Biochemist: The chemical problem here is a mixed surface. Greasy side chains sit among acids, amides and a lysine, so a binder has to bury oily surface without stranding any charge. The target is bacterial acetolactate synthase, an enzyme of branched-chain amino acid synthesis, and the sequence may be only one domain of it.
Target sequence: MIYKVVLIKIDHRATEATRVQGILTDFGCNIKVRLGLHEVSKEFCANDGLVVLEVEGEAALLKQMIDKLNAINYVNAQMIEM
The binder is a nanobody, numbered straight along its chain rather than by an antibody scheme.
Starting nanobody: QVQLQESGGGLVQAGGSLRLSCAASGSISSFNRVGWYRQAPGKQRELVAVILRYSTVYADSVKGRFTISRDNAKNTVYLQMDSLRPEDTAVYYCNARTADRERLSYWGQGTQVTVSS

Co-folded model of the target and the binder:
Amino acid sequence: MIYKVVLIKIDHRATEATRVQGILTDFGCNIKVRLGLHEVSKEFCANDGLVVLEVEGEAALLKQMIDKLNAINYVNAQMIEM
Amino acid sequence: QVQLQESGGGLVQAGGSLRLSCAASGSISSFNRVGWYRQAPGKQRELVAVILRYSTVYADSVKGRFTISRDNAKNTVYLQMDSLRPEDTAVYYCNARTADRERLSYWGQGTQVTVSS
């Protein structure tokens, strides 16, 4: 069994980090599990963190999701198969 | 239960155009994902174009030539195919999915598109 995992690092300088949620919602049929690893303070409205996804589905859709995530400044996404 | 019926396939010369239609027996507005796939002889089925909630995804091989759209009032999904090439020859299948899981996935029977050189 091969797991496909997407790691998304969101740097504290990311001013458009809310776009990440819209992308993940749009590709929700490809996401089996989502885990967020970050400190959140609503008072400061700034987050850096790590989002971990287990994903599935067609390679073309997964590539588009990753490309859209990487188009956001200070957001880095990569897929790992294990 | 939803049934999907494709139409509009046929034989066309390279450089020509075709418009495929996919009529649904139920409301397509309830689907989170609707689109078109194709399968050429001896090849795996591949994504052509899919309408998602907030975006549209095209295979790289068809970007700029194919346009997907939907008409919720007519419960129909369209694929406008322009600048057709012989490598676009395949059976084209309509697909719709109603949830985050593929267990509520519906497929049409397919329509043949043949592009002659």

Structural biologist: One caution: the structures are computed, and "better" or "worse" here reflects predicted interface quality, not a measured affinity. The starting design is the first template, and the model finds no settled placement for it on the target.

Biochemist: Begin with CDR2 and CDR3 of the binder. Should leucine 52 to arginine, together with aspartate 100 to leucine, go into the affinity-maturation round?

Structural biologist: No; the pair is predicted to undermine binding, so the template stays. One substitution puts a positive charge where there was a greasy side chain, and the other does away with a negative charge. Neither the template nor the variant has a reliable pose, so the contacts can't explain the drop or divide it between the two.

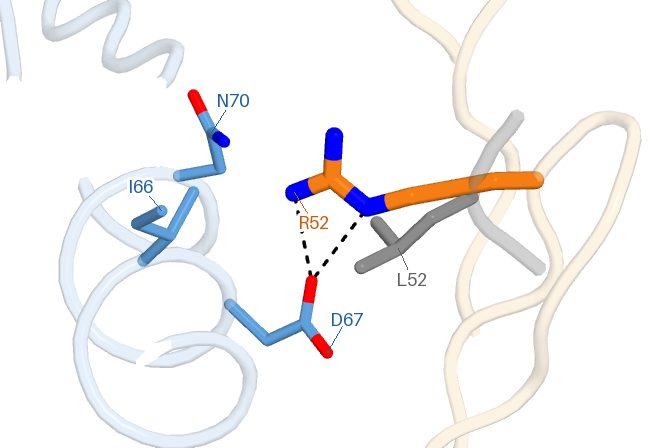
Leucine 52 to arginine, with the old binder laid onto the new pose: old side chain gray, new one orange, and the target's Ile66, Asp67 and Asn70 blue. Throughout, dashed lines are the polar contacts of just the one model drawn; the text counts only contacts that most of the models share.

Biochemist: Tell me whether leucine 52 to isoleucine, alone, affects how the binder binds the target.

Structural biologist: It seems to: predicted binding weakens, and the template is kept. This is a gentle change, since both side chains are greasy and equal in size; only the branching differs. Again there is no dependable pose before or after, so the cause stays open. The shape of the side chain at 52 may matter as well as its greasiness.

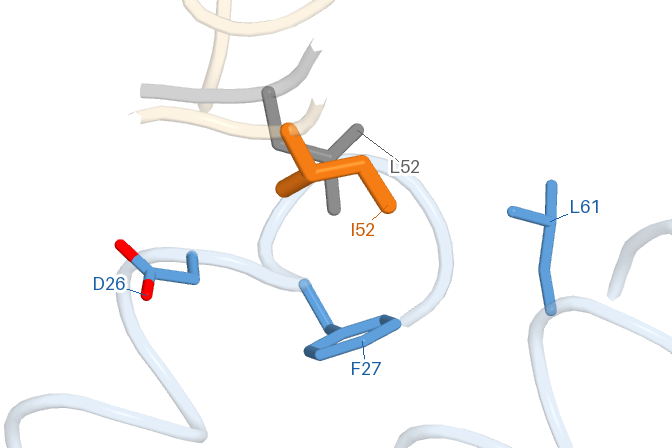
Leucine 52 to isoleucine, shown with the target's Asp26, Phe27 and Leu61.

Biochemist: Quick question about the CDR2 loop: does tyrosine 54 to valine make the binder bind the target better?

Structural biologist: Yes, predicted binding goes up, and this variant becomes the template. The model now settles on a placement. In it, the backbone of the binder's Val54 hydrogen-bonds to the target's Asp26, and the residue rests against that same aspartate. Tyrosine 54 had no reliable contact to compare. A plausible reading is that a compact, greasy side chain suits this spot better than a large aromatic one.

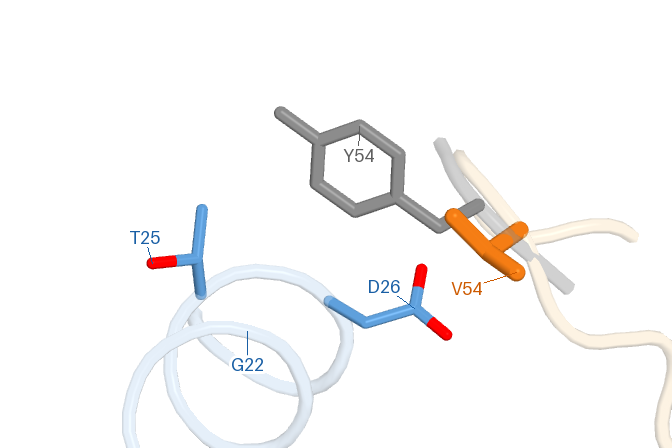
Tyrosine 54 to valine, shown with the target's Gly22, Thr25 and Asp26.

Biochemist: Tighter or looser binding after tyrosine 58 to aspartate, near the end of CDR2?

Structural biologist: Looser, and by a wide margin in the predictions, so the template holds. In the template, the binder's Tyr58 only grazes the target's Ala60; with aspartate, the placement is lost. So slight a contact doesn't account for so large a fall. The likeliest factor is the swap itself, a big aromatic ring for a small negative charge on a surface that already carries acids.

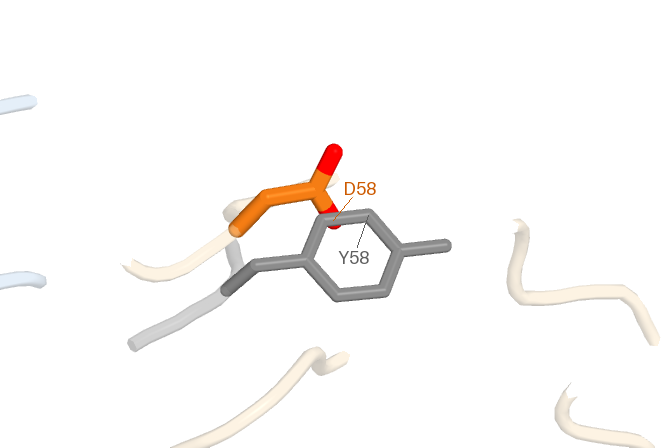
Tyrosine 58 to aspartate, with no target residue close enough to be drawn.

Biochemist: Now one from CDR2 and one from CDR3. Explain whether the variant with serine 55 to lysine and arginine 103 to asparagine gains or loses affinity compared with the template.

Structural biologist: It loses predicted affinity, heavily, and isn't carried forward. In the template, the binder's Ser55 hydrogen-bonds to the target's Asp26, through its backbone and in a second bond, and sits against Phe27. The side chain of Arg103 hydrogen-bonds to the backbone of the target's Cys29 and Ile31. None of this survives in a trustworthy pose. Lysine is much bulkier than serine, and asparagine is shorter than arginine and uncharged, but the pair can't say which change costs more.

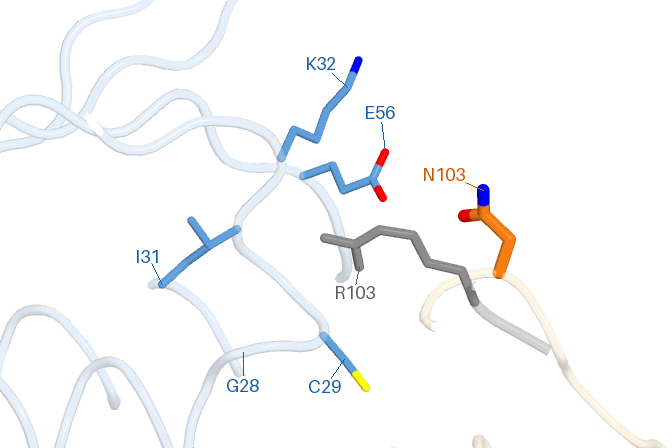
Arginine 103 to asparagine, with the variant laid onto the earlier design's pose and the target's Gly28, Cys29, Ile31, Lys32 and Glu56 drawn.

Biochemist: Should leucine 52 to arginine plus threonine 56 to leucine, both in CDR2, go into the affinity-maturation round?

Structural biologist: No; it is expected to undermine binding badly, and the template is unchanged. The template's Leu52 nestles against the target's Asp26, Phe27 and Leu61, while the backbone of Thr56 hydrogen-bonds to Gln64. The variant has no settled pose. Arginine would bring charge to a largely greasy contact, which probably hurts, though the change at 56 could contribute too.

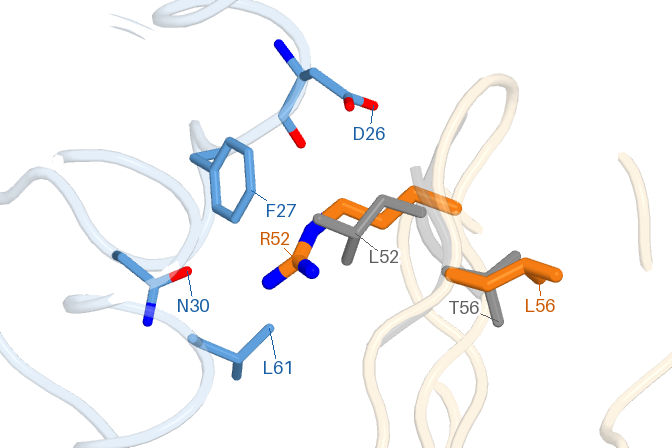
Leucine 52 to arginine and threonine 56 to leucine, with the variant laid onto the earlier design's pose and the target's Asp26, Phe27, Asn30 and Leu61 drawn.

Biochemist: Back to position 54. Tell me whether valine 54 to serine affects how the binder binds the target.

Structural biologist: It seems to: predicted binding weakens, and valine stays in the template. Val54 offers the target's Asp26 a backbone hydrogen bond and some side-chain contact. Serine has a backbone too, so the bond alone isn't the whole story, yet the pose is no longer reliable. The inference is that the greasy side chain itself matters here, and serine is small and polar.

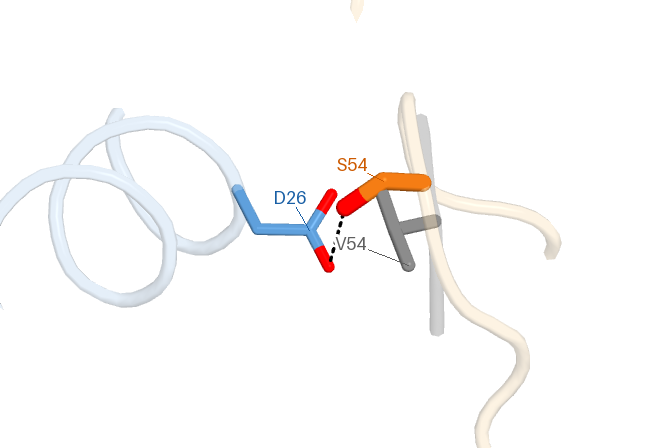
Valine 54 to serine, shown with the target's Asp26.

Biochemist: Quick question: does valine 54 to arginine, with threonine 98 to leucine in CDR3, make the binder bind the target better?

Structural biologist: No, it is predicted to bind worse, so the template remains. A positive charge facing the target's Asp26 sounds attractive, but the variant finds no settled pose in which to use it. Thr98 touches the target's Cys29 only lightly beforehand. Arginine's length and charge may suit position 54 poorly, though the leucine at 98 can't be ruled out as a cause.

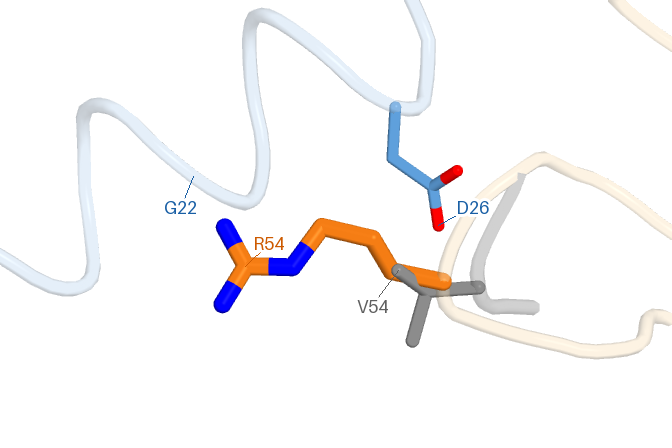
Valine 54 to arginine, shown with the target's Gly22 and Asp26.

Biochemist: Tighter or looser binding after arginine 53 to isoleucine and serine 55 to threonine, the two neighbors of Val54?

Structural biologist: Tighter, by a large predicted margin, and this variant is the new template. Arg53 has only a backbone hydrogen bond to the target's Asp26. Ile53 keeps that bond and also lies against Thr25 and Asp26. Thr55 retains both of serine's hydrogen bonds to Asp26 and its contact with Phe27, and reaches Lys68 as well. The added contact surface probably helps, but the two substitutions arrive together, so neither earns the credit alone.

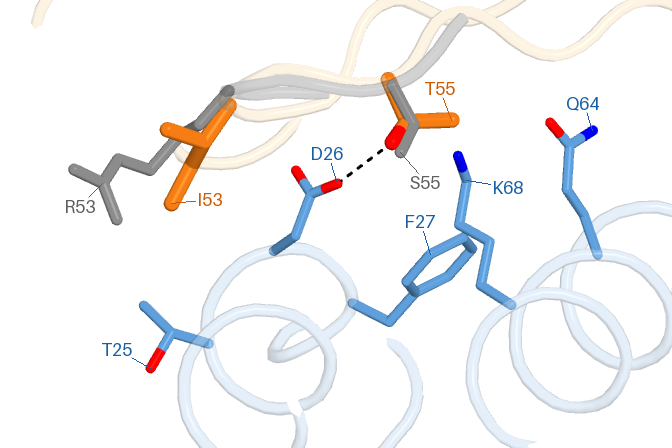
Serine 55 to threonine and arginine 53 to isoleucine, shown with the target's Thr25, Asp26, Phe27, Gln64 and Lys68.

Biochemist: Explain whether the variant with leucine 52 to arginine and alanine 99 to tryptophan, the latter in CDR3, gains or loses affinity compared with the template.

Structural biologist: It loses predicted affinity, by a lot, and is dropped. Leu52 still covers the target's Asp26, Phe27 and Leu61, and the binder's Ala99 sits against Gly28 and Cys29. Neither contact persists in a reliable pose. Tryptophan is far larger than alanine and may not fit in so close, while arginine again brings charge to a greasy spot. The blame can't be divided.

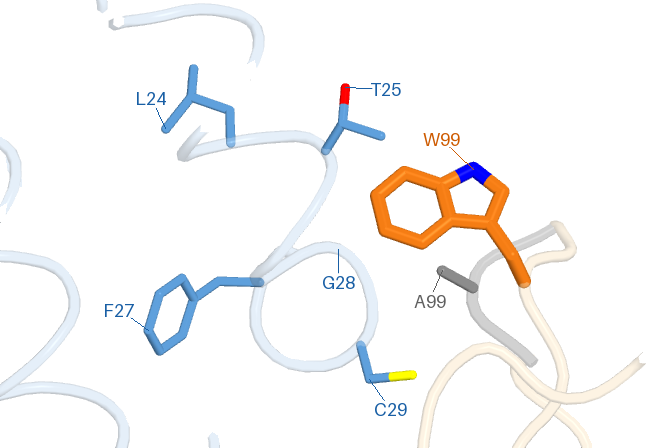
Alanine 99 to tryptophan, with the variant laid onto the earlier design's pose and the target's Leu24, Thr25, Phe27, Gly28 and Cys29 drawn.

Biochemist: Should valine 54 to isoleucine go into the affinity-maturation round?

Structural biologist: Optional; predicted binding is about the same, and the template keeps its valine. Isoleucine makes the same backbone hydrogen bond to the target's Asp26 and the same side-chain contact with it. The two are close relatives, both greasy and branched, so one more carbon appears to change little.

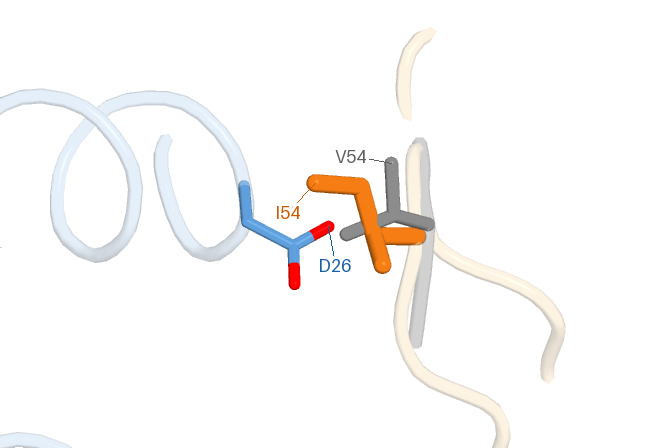
Valine 54 to isoleucine, shown with the target's Asp26.

Biochemist: Tell me whether threonine 56 to serine together with arginine 103 to isoleucine affects how the binder binds the target.

Structural biologist: It seems to: predicted binding weakens severely, so the template stands. Thr56 has only a glancing contact with the target's Gln64. Arg103 does much more, with side-chain hydrogen bonds to the backbone of Cys29 and Ile31 and a salt bridge with Glu56. Isoleucine's side chain can form neither, which is a likely reason for the loss of a settled pose, though serine 56 changes at the same time.

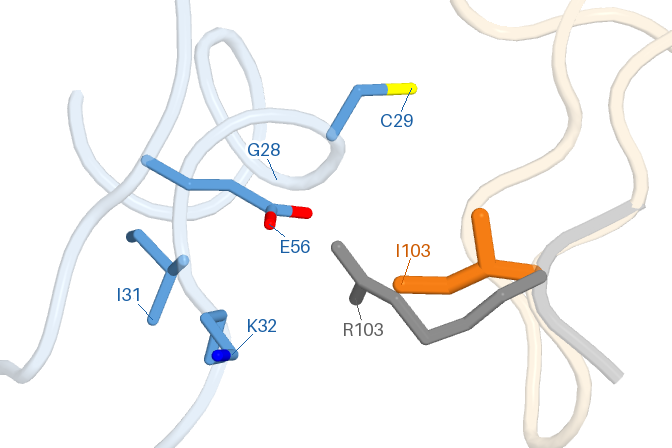
Arginine 103 to isoleucine, with the variant laid onto the earlier design's pose and the target's Gly28, Cys29, Ile31, Lys32 and Glu56 drawn.

Biochemist: Quick question: does valine 57 to isoleucine, at the end of CDR2, with threonine 98 to arginine in CDR3, make the binder bind the target better?

Structural biologist: No, it is predicted to bind far worse, and the template is retained. Val57 sits on the target's Ala60 and Leu61. Isoleucine leaves Ala60 and leans on Phe27, Leu61 and Gln64 instead. Position 98 has the same faint contact with Cys29 either way. Meanwhile the binder's Val50 lets go of Leu61, and Thr55 of Phe27. The extra bulk at 57 may disturb its neighbors, but arginine 98 could share the blame.

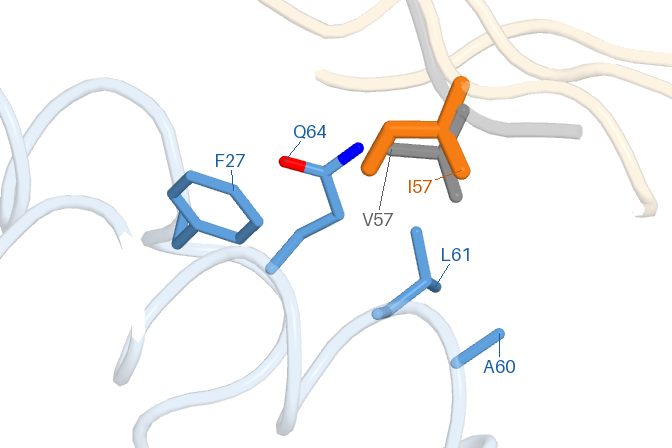
Valine 57 to isoleucine, shown with the target's Phe27, Ala60, Leu61 and Gln64.

Biochemist: Take position 103 by itself. Tighter or looser binding after arginine 103 to glutamine?

Structural biologist: Looser, and markedly so in the model; arginine stays. Before the change, Arg103 holds the backbone of the target's Cys29 and Ile31 and pairs with Glu56. Glutamine can still hydrogen-bond, but it is shorter and has no charge to offer Glu56, and the pose is no longer dependable. With nothing else altered, the fall belongs to this position.

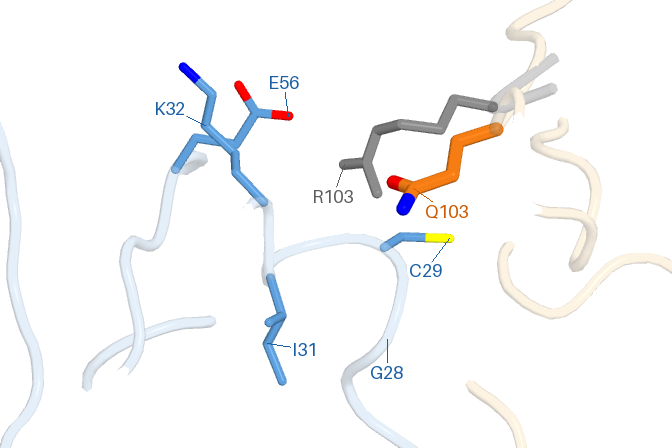
Arginine 103 to glutamine, with the variant laid onto the earlier design's pose and the target's Gly28, Cys29, Ile31, Lys32 and Glu56 drawn.

Biochemist: Explain whether the variant with tyrosine 58 to phenylalanine and alanine 99 to glycine gains or loses affinity compared with the template.

Structural biologist: It loses a great deal of predicted affinity, and the template is unchanged. On paper these are small trims, a hydroxyl from one side chain and a methyl from the other. Tyr58's light touch on the target's Ala60 goes, as does Ala99's contact with Gly28 and Cys29. The binder's Asp100 gains a contact with Gly28, which doesn't make up for it. The lost methyl contact may matter, but the pair leaves that unproven.

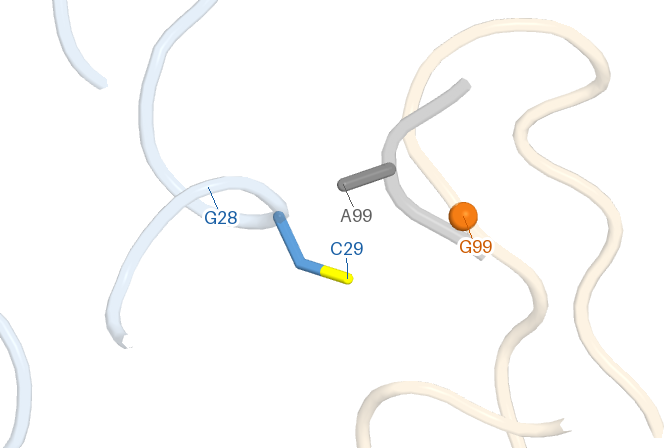
Alanine 99 to glycine, shown with the target's Gly28 and Cys29.

Biochemist: Should valine 57 to asparagine go into the affinity-maturation round?

Structural biologist: No; it is predicted to undermine binding strongly, so valine remains. Val57 rests on the target's Ala60 and Leu61, a greasy pair. Asparagine is similar in size but polar, and no settled pose is found. The sensible inference is that this spot needs an oily side chain.

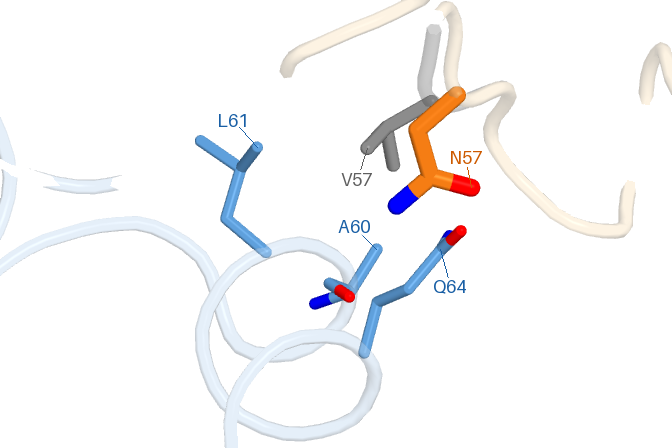
Valine 57 to asparagine, with the variant laid onto the earlier design's pose and the target's Ala60, Leu61 and Gln64 drawn.

Biochemist: And position 52 without a partner: tell me whether leucine 52 to glutamine affects how the binder binds the target.

Structural biologist: It seems to: predicted binding weakens dramatically, and leucine is kept. Leu52 covers the target's Asp26, Phe27 and Leu61, and those contacts have no reliable replacement. Glutamine is uncharged, so charge isn't needed to explain a failure here; putting a polar side chain against Phe27 and Leu61 is probably enough.

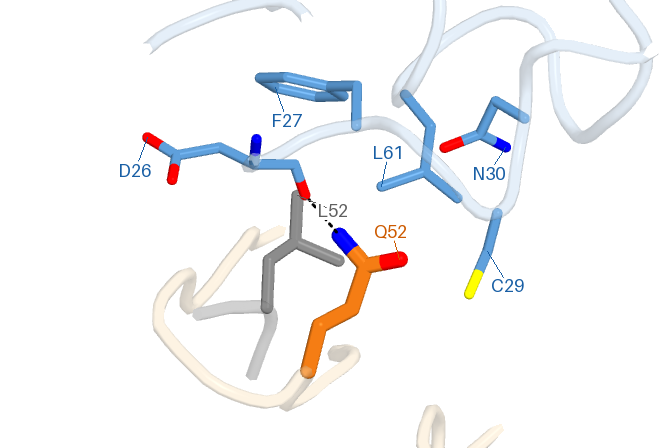
Leucine 52 to glutamine, shown with the target's Asp26, Phe27, Cys29, Asn30 and Leu61.

Biochemist: Over to CDR1. Quick question: does arginine 33 to glutamine make the binder bind the target better?

Structural biologist: Yes, predicted binding goes up, and this variant becomes the template. Arg33 pairs with the target's Glu58 and lies along Leu61. Gln33 turns to Cys29 and hydrogen-bonds to Asn30. The salt bridge to Glu58 isn't lost, because the binder's Arg97 takes it over. Leu52 does give up its contact with Leu61. On balance, the acid stays paired while an amide partner is gained, which may be why the change helps.

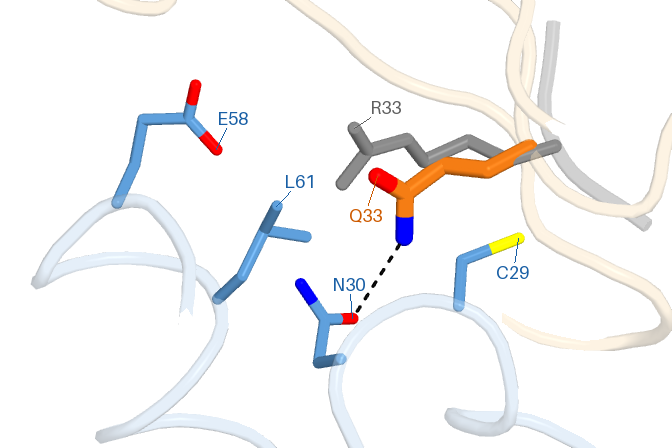
Arginine 33 to glutamine, shown with the target's Cys29, Asn30, Glu58 and Leu61.

Biochemist: Tighter or looser binding after threonine 56 to isoleucine?

Structural biologist: Neither, really; the predictions put it level with the template, which stays as it is. Thr56 has no lasting contact with the target at this stage, and isoleucine only brushes Gln64. A side chain that does so little at the interface can plausibly change without much effect.

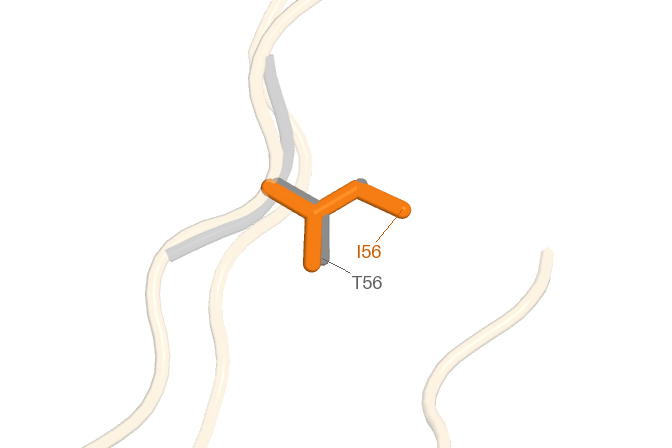
Threonine 56 to isoleucine, with no target residue close enough to be drawn.

Biochemist: Which design stands as the overall best, then?

Structural biologist: The template with glutamine 33, isoleucine 53, valine 54 and threonine 55. It is predicted to be far better than the starting nanobody, with a confidently placed interface.
Final nanobody: QVQLQESGGGLVQAGGSLRLSCAASGSISSFNQVGWYRQAPGKQRELVAVILIVTTVYADSVKGRFTISRDNAKNTVYLQMDSLRPEDTAVYYCNARTADRERLSYWGQGTQVTVSS

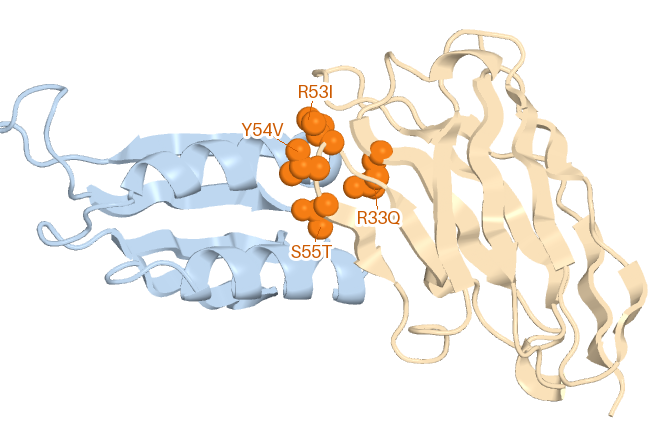
The whole final complex, with the target pale blue, the binder pale orange, and the side chains that differ from the start as orange spheres.

Biochemist: So what does this target want from a binder?

Structural biologist: The predictions favor a greasy CDR2 with charge kept to the edges. Leucine at 52 covers the target's Asp26 and Phe27; isoleucine and glutamine each fall short alone, and arginine fails in every pair. Valine at 57 sits on Ala60, Leu61 and Gln64, and asparagine there fails outright. At 54, valine or isoleucine serves equally well, while tyrosine and serine do worse. Isoleucine 53 and threonine 55 are favored as a pair, meeting Thr25, Asp26, Phe27 and Lys68.

Biochemist: And the charged and polar positions?

Structural biologist: Keep arginine at 103 for the target's Glu56, since glutamine alone is enough to spoil the prediction. Arginine 97 pairs with Glu58, leaving position 33 free for glutamine, which reaches Asn30. Alanine at 99 fits against Gly28 and Cys29; larger and smaller replacements both go with losses, though only alongside other changes. Avoid aspartate at 58. Position 56 tolerates isoleucine, so it looks like a place for other needs. Above all, avoid polar or charged side chains at 52 and 57, and don't leave the target's acids without a partner.